Substitutions in a minibinder against a BTB domain-containing protein

Target, a BTB domain-containing protein from Bilateria: HVRDSKKKGSKTIAAEDKDQRTVTVNPSHTGKAFKVMNELRSKRLLFDVVIVAEDVEIEAHRVILAACSPYFCAMFTGDMTESKAKKIEIKDVDGQTLSKLIDYIYTAEIEVTEENVQVLLPAASLLQLMDVRQNCCDFLQSQLHPTNCLGIRAFADLHTCTELLQQANAYAEQHFPEVMLGEEFLSLSLDQVCSLISSDKLTVSSEEKVFEAVISWINYEKESRLEHMAKLMEHVRLPLLPRDYLVQTVEEEALIKNNNTCKDFLIEAMKYHLLPLDQRQLIKNPRTKPRTPVSLPKVS

Starting binder: MSEELREIVERLRKAGRRYSKRFGGIPEETAERATEEAIRRALRAMAGRYDPDELLRPLLLDLFFALRGVERAARR

Predicted structure:
């Protein structure tokens, strides 16, 4: 919490402490220092380490790298060979990305783009530059699109970006009718398809789309996926389909006809339609529960 | 190249054609060249260290952005 503590022409922020004396803070001090530190780097003055990735070599200052990056702090203050070496090689980062992150350390500025985000995020994670990592996640969230959201979800999962993963998954649920048409959906594993189509938040105009998605997924690699038909049908809410659709489309589907468990699900759905409405309401079955999609957020 | 990698490359090519149709305004030959360049770039980045099944969708994301960049450049 900032206290009012100074009568100078520039703003000074006092540190808050209970029952304490006022401390004067000059908020521009660190920014001015980092501008000079970056000038020293540009002029190749006072550097004491060379950071190497691929064929890129970057002269830098150990104390500045350590101050901004716990990765470098651990490296330079440890007892290992790297703590005393003049050149340090970073093997899991490309040279351009390393250069941008070193620039960020000195300038607090980083440009996140479609072209660099997938290499920038893991590199920032390696160097423990968590604000840059968050900037990458925020950028990807702003780029969500029905065609790319499963790709963003997979990237977030690969790099353990938990909030972005949840955001991309919610986006895929909200845009399912378009999402189900893409290679990204058709290449999902069985468990991933089941997780997506089982969701109460799935936004579809009718359960027909979910049935279509399952059929499409199976047919994409039919020989290897046919055995999974029954597990997928568990998550298609057949009782909520119109009677005409059940009889004219679902019953006539060869993938249903050739699978006894799928026929049991169809019988379940037909029995549901035969019950009076007051008896339907007593059924506690995941397949008879209407979905409760979340309203789409306003997108500019 | 392994059979698994060939399959992934073919899936990326298929996705590239789908993305270019969705964006529109990209000549087919230009879209094919951009797709092949994105694939080569991805394969070099993965060299010697990858699980093909875990990497397909991140590679599709990279391809999507590459083709959107080409479409935006073509509209200027």
């Amino acid at each position: 919490h900032v206290r009012d503590s100074k009568k100078k022409g520039s703003k000074t922020i006092a540190a808050e402490d209970k029952d304490q004396r006022t401390v004067t803070v000059n908020p521009s001090h660190t920014g001015k220092a980092f501008k000079v530190m970056n000038e020293l780097r540009s002029k190749r003055l006072l550097f004491d380490v060379v950071i190497v990735a691929e064929d890129v070599e970057i002269e830098a200052h150990r104390v500045i790298l350590a101050a901004c990056s716990p990765y470098f702090c651990a490296m330079f203050t440890g007892d290992m060979t790297e703590s005393k070496a003049k050149k340090i090689e970073i093997k899991d980062v490309d040279g351009q990305t390393l250069s941008k992150l070193i620039d960020y350390i000195y300038t607090a500025e980083i440009e996140v783009t479609e072209e660099n985000v997938q290499v920038l995020l893991p590199a920032a994670s390696l160097l423990q530059l968590m604000d840059v990592r968050q900037n990458c996640c925020d950028f990807l969230q702003s780029q969500l699109h029905p065609t790319n959201c499963l790709g963003i979800r997979a990237f977030a999962d690969l790099h353990t970006c938990t909030e972005l993963l949840q955001q991309a998954n919610a986006y895929a649920e909200q845009h399912f009718p378009e999402v189900m048409l893409g290679e990204e959906f058709l290449s999902l594993s069985l468990d991933q398809v089941c997780s997506l189509i089982s969701s109460d938040k799935l936004t579809v105009s009718s359960e027909e789309k979910v049935f279509e998605a399952v059929i499409s997924w199976i047919n994409y690699e039919k020989e290897s996926r046919l055995e999974h038909m029954a597990k997928l049908m568990e998550h298609v809410r057949l009782p909520l389909l119109p009677r005409d659709y059940l009889v004219q489309t679902v019953e006539e589907e060869a993938l249903i006809k050739n699978n006894n468990t799928c026929k049991d699900f169809l019988i379940e759905a037909m029995k549901y339609h035969l019950l009076p409405l007051d008896q339907r309401q007593l059924i506690k079955n995941p397949r008879t529960k209407p979905r409760t999609p979340v309203s789409l957020p306003k997108v500019s | 190249m392994s059979e698994e990698l060939r399959e992934i490359v073919e899936r990326l090519r298929k996705a590239g054609r789908r993305y270019s149709k969705r964006f529109g305004g990209i000549p087919e030959e230009t879209a094919e060249r951009a797709t092949e360049e994105a694939i080569r770039r991805a394969l070099r980045a993965m060299a010697g260290r990858y699980d093909p099944d875990e990497l397909l969708r991140p590679l599709l994301l990279d391809l999507f952005f590459a083709l959107r960049g080409v479409e935006r450049a073509a509209r200027r």

All structures and binding effects described here are computed, not measured.

1. Problem: Binder F23, in helix 1, has no steady contact with the target. Would F23→Y be a predicted gain or loss for binding? Solution: A gain, and this design becomes the parent. Y23 rests against target E115, whose polar surroundings may suit the added hydroxyl. The binder also shifts: its E7 leaves the like-charged target E221, its Y19 loses a hydrogen bond to target E184, and its R22 loses a salt bridge to target E178.

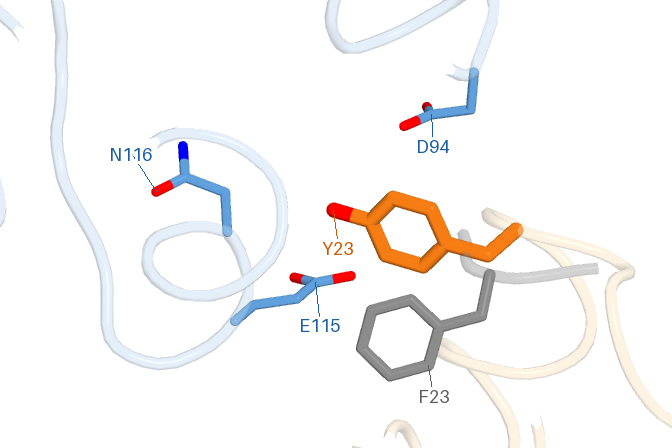
F23→Y near target D94, E115 and N116, with the old side chain gray, the new one orange and target residues blue. Each close-up shows one of several predicted models, with close polar atoms joined by dashes; the text goes by what most predictions agree on, which may be fewer bonds.

2. Problem: Binder Y50, in a loop, touches target H145. Binder F64, in helix 3, lies against target E114 and E115 and has a backbone hydrogen bond to Q118. Would Y50→F with F64→V make a stronger or weaker candidate? Solution: Much weaker, the prediction suggests, and the parent stays. The binder cannot be placed reliably. Losing the hydroxyl may matter, as may putting short, branched valine in a helix, but the effects cannot be separated.

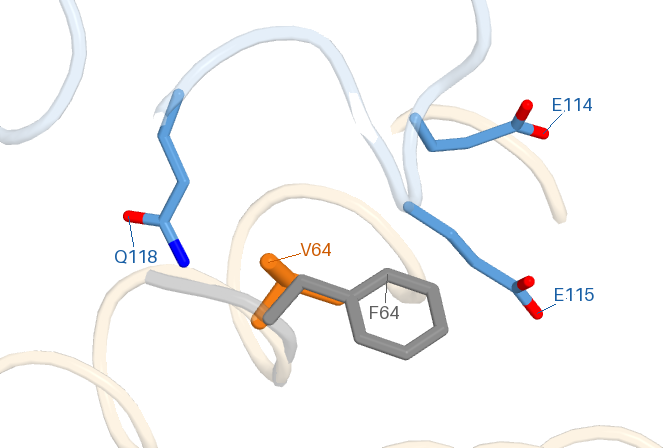
F64→V beside target E114, E115 and Q118.

3. Problem: The parent's F64 contacts target E114, E115 and Q118. Is F64→N a predicted improvement? Solution: No, it is a large step backward, with no dependable binding arrangement. Small, polar asparagine probably covers this surface poorly and may weaken the helix.

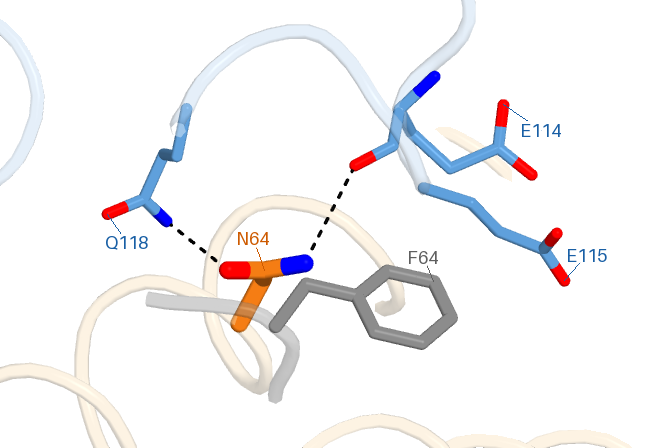
F64→N beside target E114, E115 and Q118.

4. Problem: Binder R22, in helix 1, forms a salt bridge with target E115. Binder D62, in helix 3, touches target N148 near the acidic E184. Is R22→H with D62→E harmful or helpful? Solution: Harmful, by prediction, and the binder's placement becomes uncertain. Mostly neutral histidine would give up the salt bridge, while glutamate keeps a negative charge near target E184. Either substitution could be responsible.

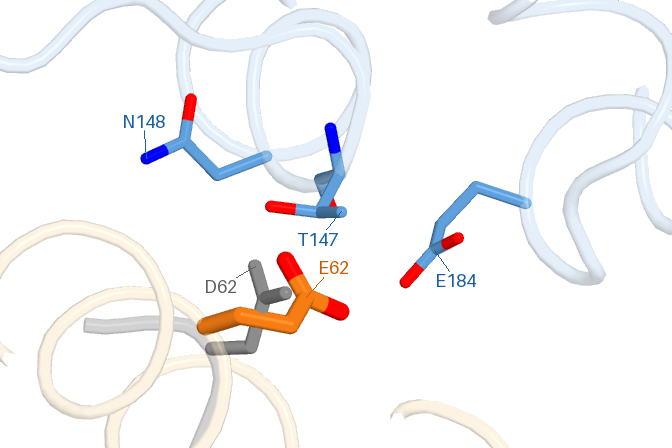
D62→E near target T147, N148 and E184.

5. Problem: Binder F64 sets its ring against target E114 and E115. Is F64→L expected to raise, lower or preserve binding? Solution: It lowers predicted binding, and the parent keeps F64. No reliable new contacts emerge. Leucine costs less than asparagine, perhaps because it is hydrophobic and favors helices, but it does not replace the ring in this parent.

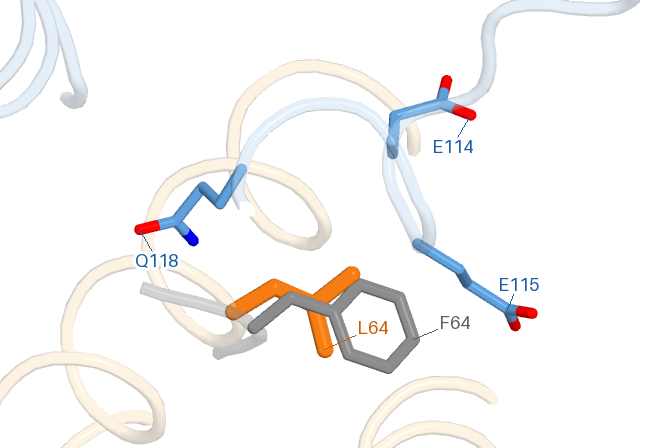
F64→L beside target E114, E115 and Q118.

6. Problem: In binder helix 3, E54 has no steady target contact, while F65 nestles against target Q118, I152 and F155. With E54→Q and F65→S, does predicted binding go up, go down or stay flat? Solution: Sharply down, with no well-defined complex. The likelier cause is that small, polar serine leaves a largely hydrophobic patch uncovered, although neither substitution is tested alone.

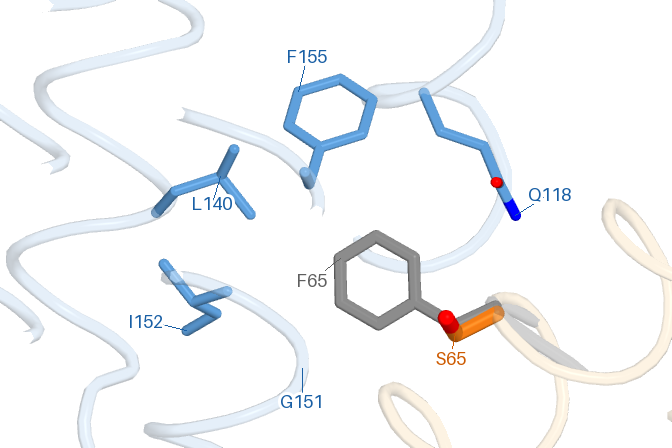
F65→S with target Q118, L140, G151, I152 and F155.

7. Problem: Binder R68, in helix 3, leans on target Q118. Would R68→Y be a gain or a loss? Solution: A predicted loss, and the binder's position is unresolved. A rigid ring may fit this polar spot less easily than flexible arginine.

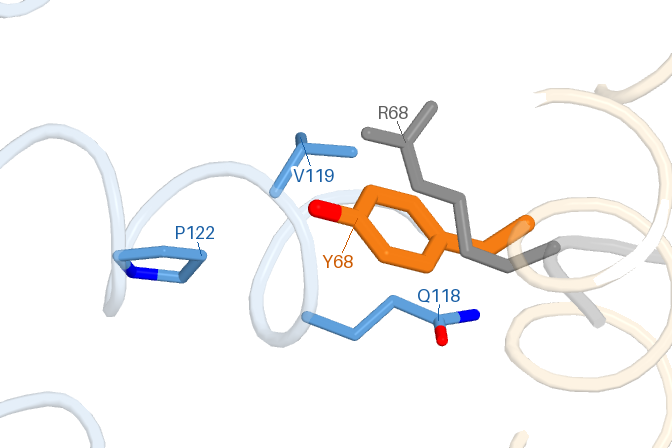
R68→Y near target Q118, V119 and P122.

8. Problem: In binder helix 3, R57 forms a salt bridge with target E114, and L61 sits against target E114, L140 and I152. Would R57→Q with L61→D make a stronger or weaker candidate? Solution: Far weaker, as modelled, with no trustworthy placement. The pair removes a positive partner for target E114 and brings a negative charge to a partly hydrophobic site. Both changes plausibly hurt.

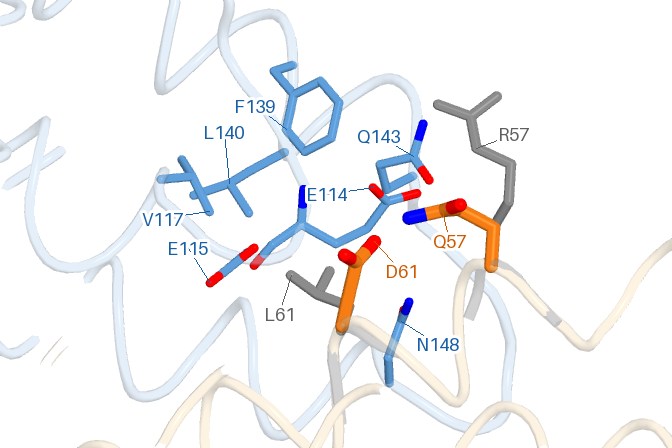
L61→D and R57→Q with target residues including E114, L140 and Q143.

9. Problem: The parent's L61 touches target E114, L140 and I152. Is L61→H alone an improvement? Solution: No, it is a large predicted setback, and the complex is again uncertain. Together with the aspartate design, this suggests that the site needs a nonpolar side chain of roughly leucine's shape.

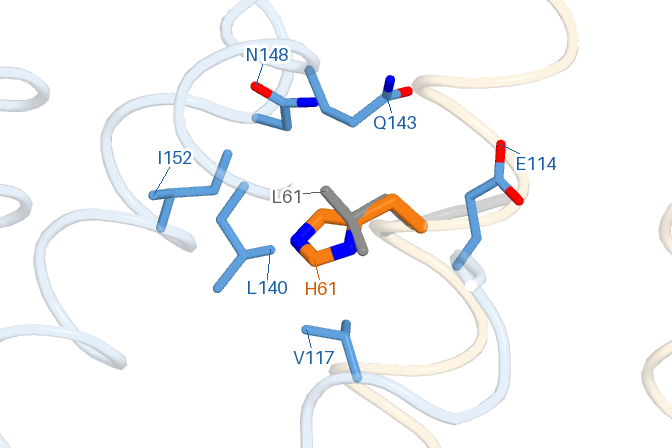
L61→H with target residues including E114, L140 and I152.

10. Problem: In binder helix 3, P58 touches target H145, and D62 touches target N148 close to E184. Is P58→L with D62→I harmful or helpful? Solution: Harmful in the prediction, so the parent stands. No clear arrangement remains to explain why. Leucine may disturb the fit that proline provides, or branched isoleucine may crowd target N148, outweighing any benefit from removing the charge.

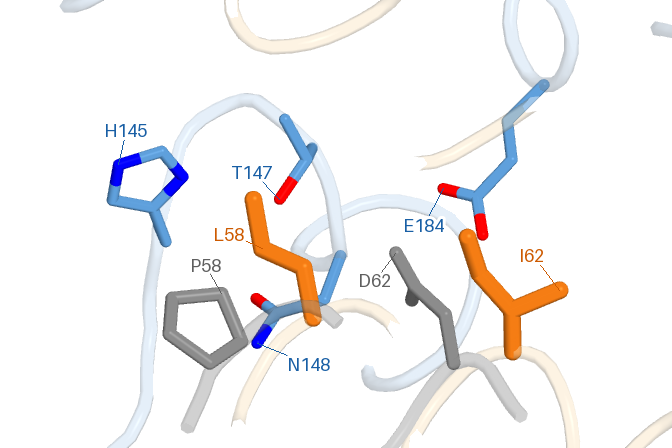
P58→L and D62→I near target H145, T147, N148 and E184.

11. Problem: Binder M46, in helix 2, touches target T147, while binder G69, in helix 3, has no steady contact. Do M46→F and G69→R together raise, lower or preserve binding? Solution: They raise predicted binding greatly, and both enter the parent. F46 reaches target G182 as well as T147, and R69 forms a salt bridge with target E184. The binder shifts, adding a salt bridge from its R18 to target E115 and a contact from its L59 to target T147. Broader packing and better charge pairing may both contribute, so neither substitution gets sole credit.

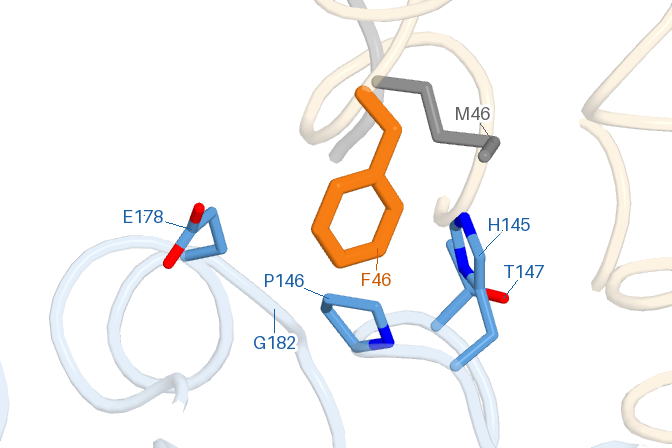
M46→F with target H145, P146, T147, E178 and G182.

12. Problem: In binder helix 3, L56 has no steady target contact, and F64 still meets target E114, E115 and Q118. With L56→Y and F64→L, is predicted binding up, down or flat? Solution: Up, and both are carried forward. L64 keeps the ring's contacts and the backbone hydrogen bond, while Y56 finds no steady partner. Binder A45 now touches target L181 and binder D62 touches target N148, but binder R22 loses its salt bridge to target E115. Since F64→L alone is a loss in design 5, its effect probably depends on Y56 or on the changed parent. The contacts do not settle which.

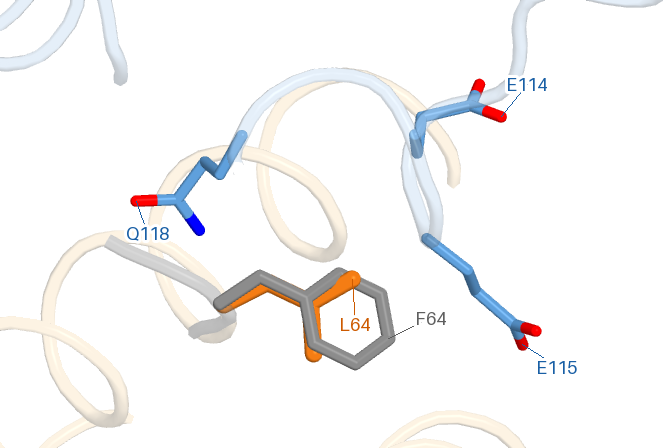
F64→L with target E114, E115 and Q118.

13. Problem: Binder R72, in helix 3, only grazes target L158. Would R72→M be a gain or a loss? Solution: Neither, by prediction, and the parent keeps R72. Methionine makes no lasting contact, and binder D62 loses touch with target N148. Position 72 seems too peripheral here to matter much.

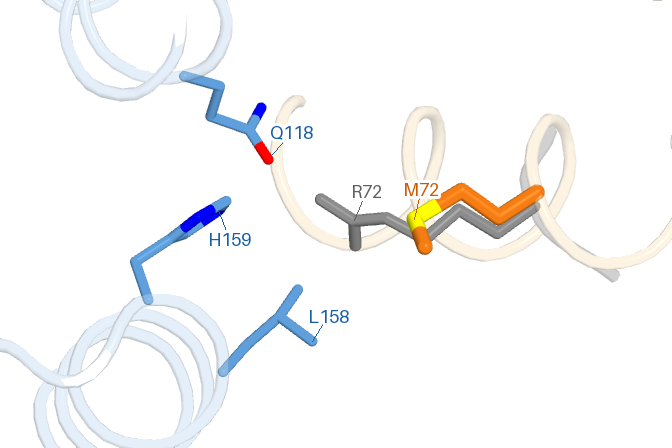
R72→M near target Q118, L158 and H159.

14. Problem: Binder Y19, in helix 1, lightly brushes target E115 and Q118. Would Y19→D make a stronger or weaker candidate? Solution: Neither; it is predicted to be about equivalent and is not kept. D19 has no steady contact, and the salt bridge from binder R18 to target E115 disappears. Both the ring and that bridge appear dispensable in this parent.

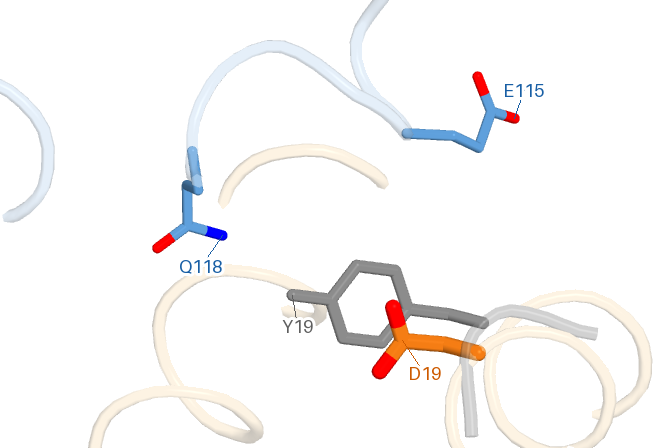
Y19→D near target E115 and Q118.

15. Problem: Binder D62 lies against target N148, with its negative charge near target E184. Is D62→A an improvement over the parent? Solution: Yes, a predicted improvement, and it is kept. A62 holds the contact with target N148, and binder R41 gains a hydrogen bond to target Y220. Alanine probably relieves repulsion while supporting the helix. Glutamate retains the charge and isoleucine adds bulk, which fits designs 4 and 10, though each includes a second substitution.

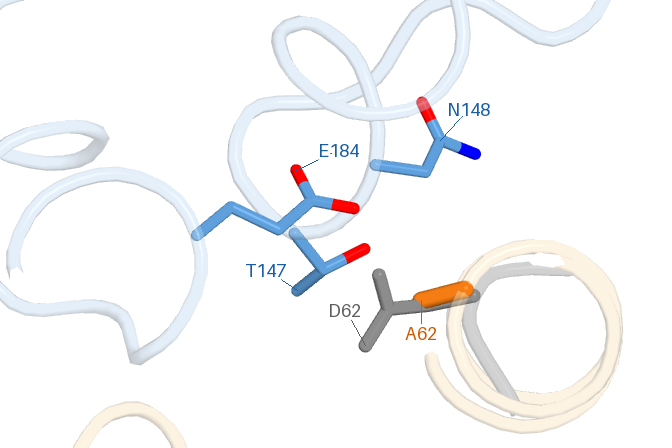
D62→A near target T147, N148 and E184.

The best design overall is design 15: MSEELREIVERLRKAGRRYSKRYGGIPEETAERATEEAIRRALRAFAGRYDPDELYRPLLLALLFALRRVERAARR

It carries F23→Y, M46→F, L56→Y, D62→A, F64→L and G69→R. It is predicted to be a far better candidate than the starting binder, and its interface is modelled with confidence.

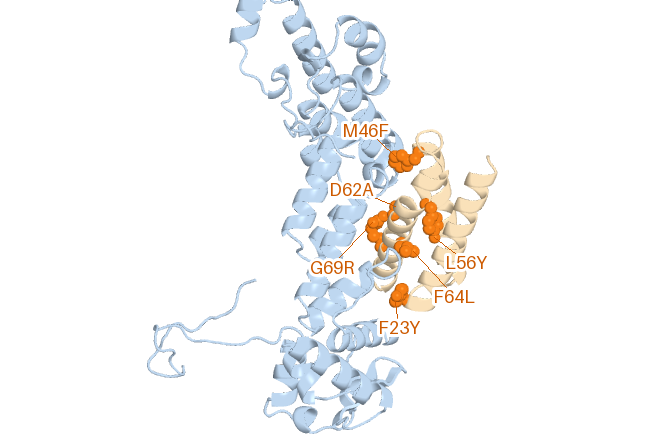
The final complex, with the target pale blue, the binder pale orange and side chains that differ from the start as orange spheres.

The predictions favor an interface built on binder helix 3, with nonpolar L61 against target L140 and I152, and a large hydrophobic side chain such as F65 against target I152 and F155. Binder position 62 does best small and uncharged, and position 68 prefers arginine to tyrosine. Position 64 suits a sizeable hydrophobic residue, with leucine succeeding only alongside other substitutions.

Around this core, the favored design sets aromatic binder residues on the target: Y23 at D94 and V119, F46 at P146, T147 and G182, and Y50 at H145. Binder arginines R18, R41 and R57 pair with target E115, E183 and E114, respectively. Binder R69 bridges to target E184 when introduced, but that bridge is not among the final contacts. Binder positions 19 and 72 tolerate the substitutions tried. The predictions argue against polar replacements at binder positions 61, 64 and probably 65, and against a negative charge beside target E184.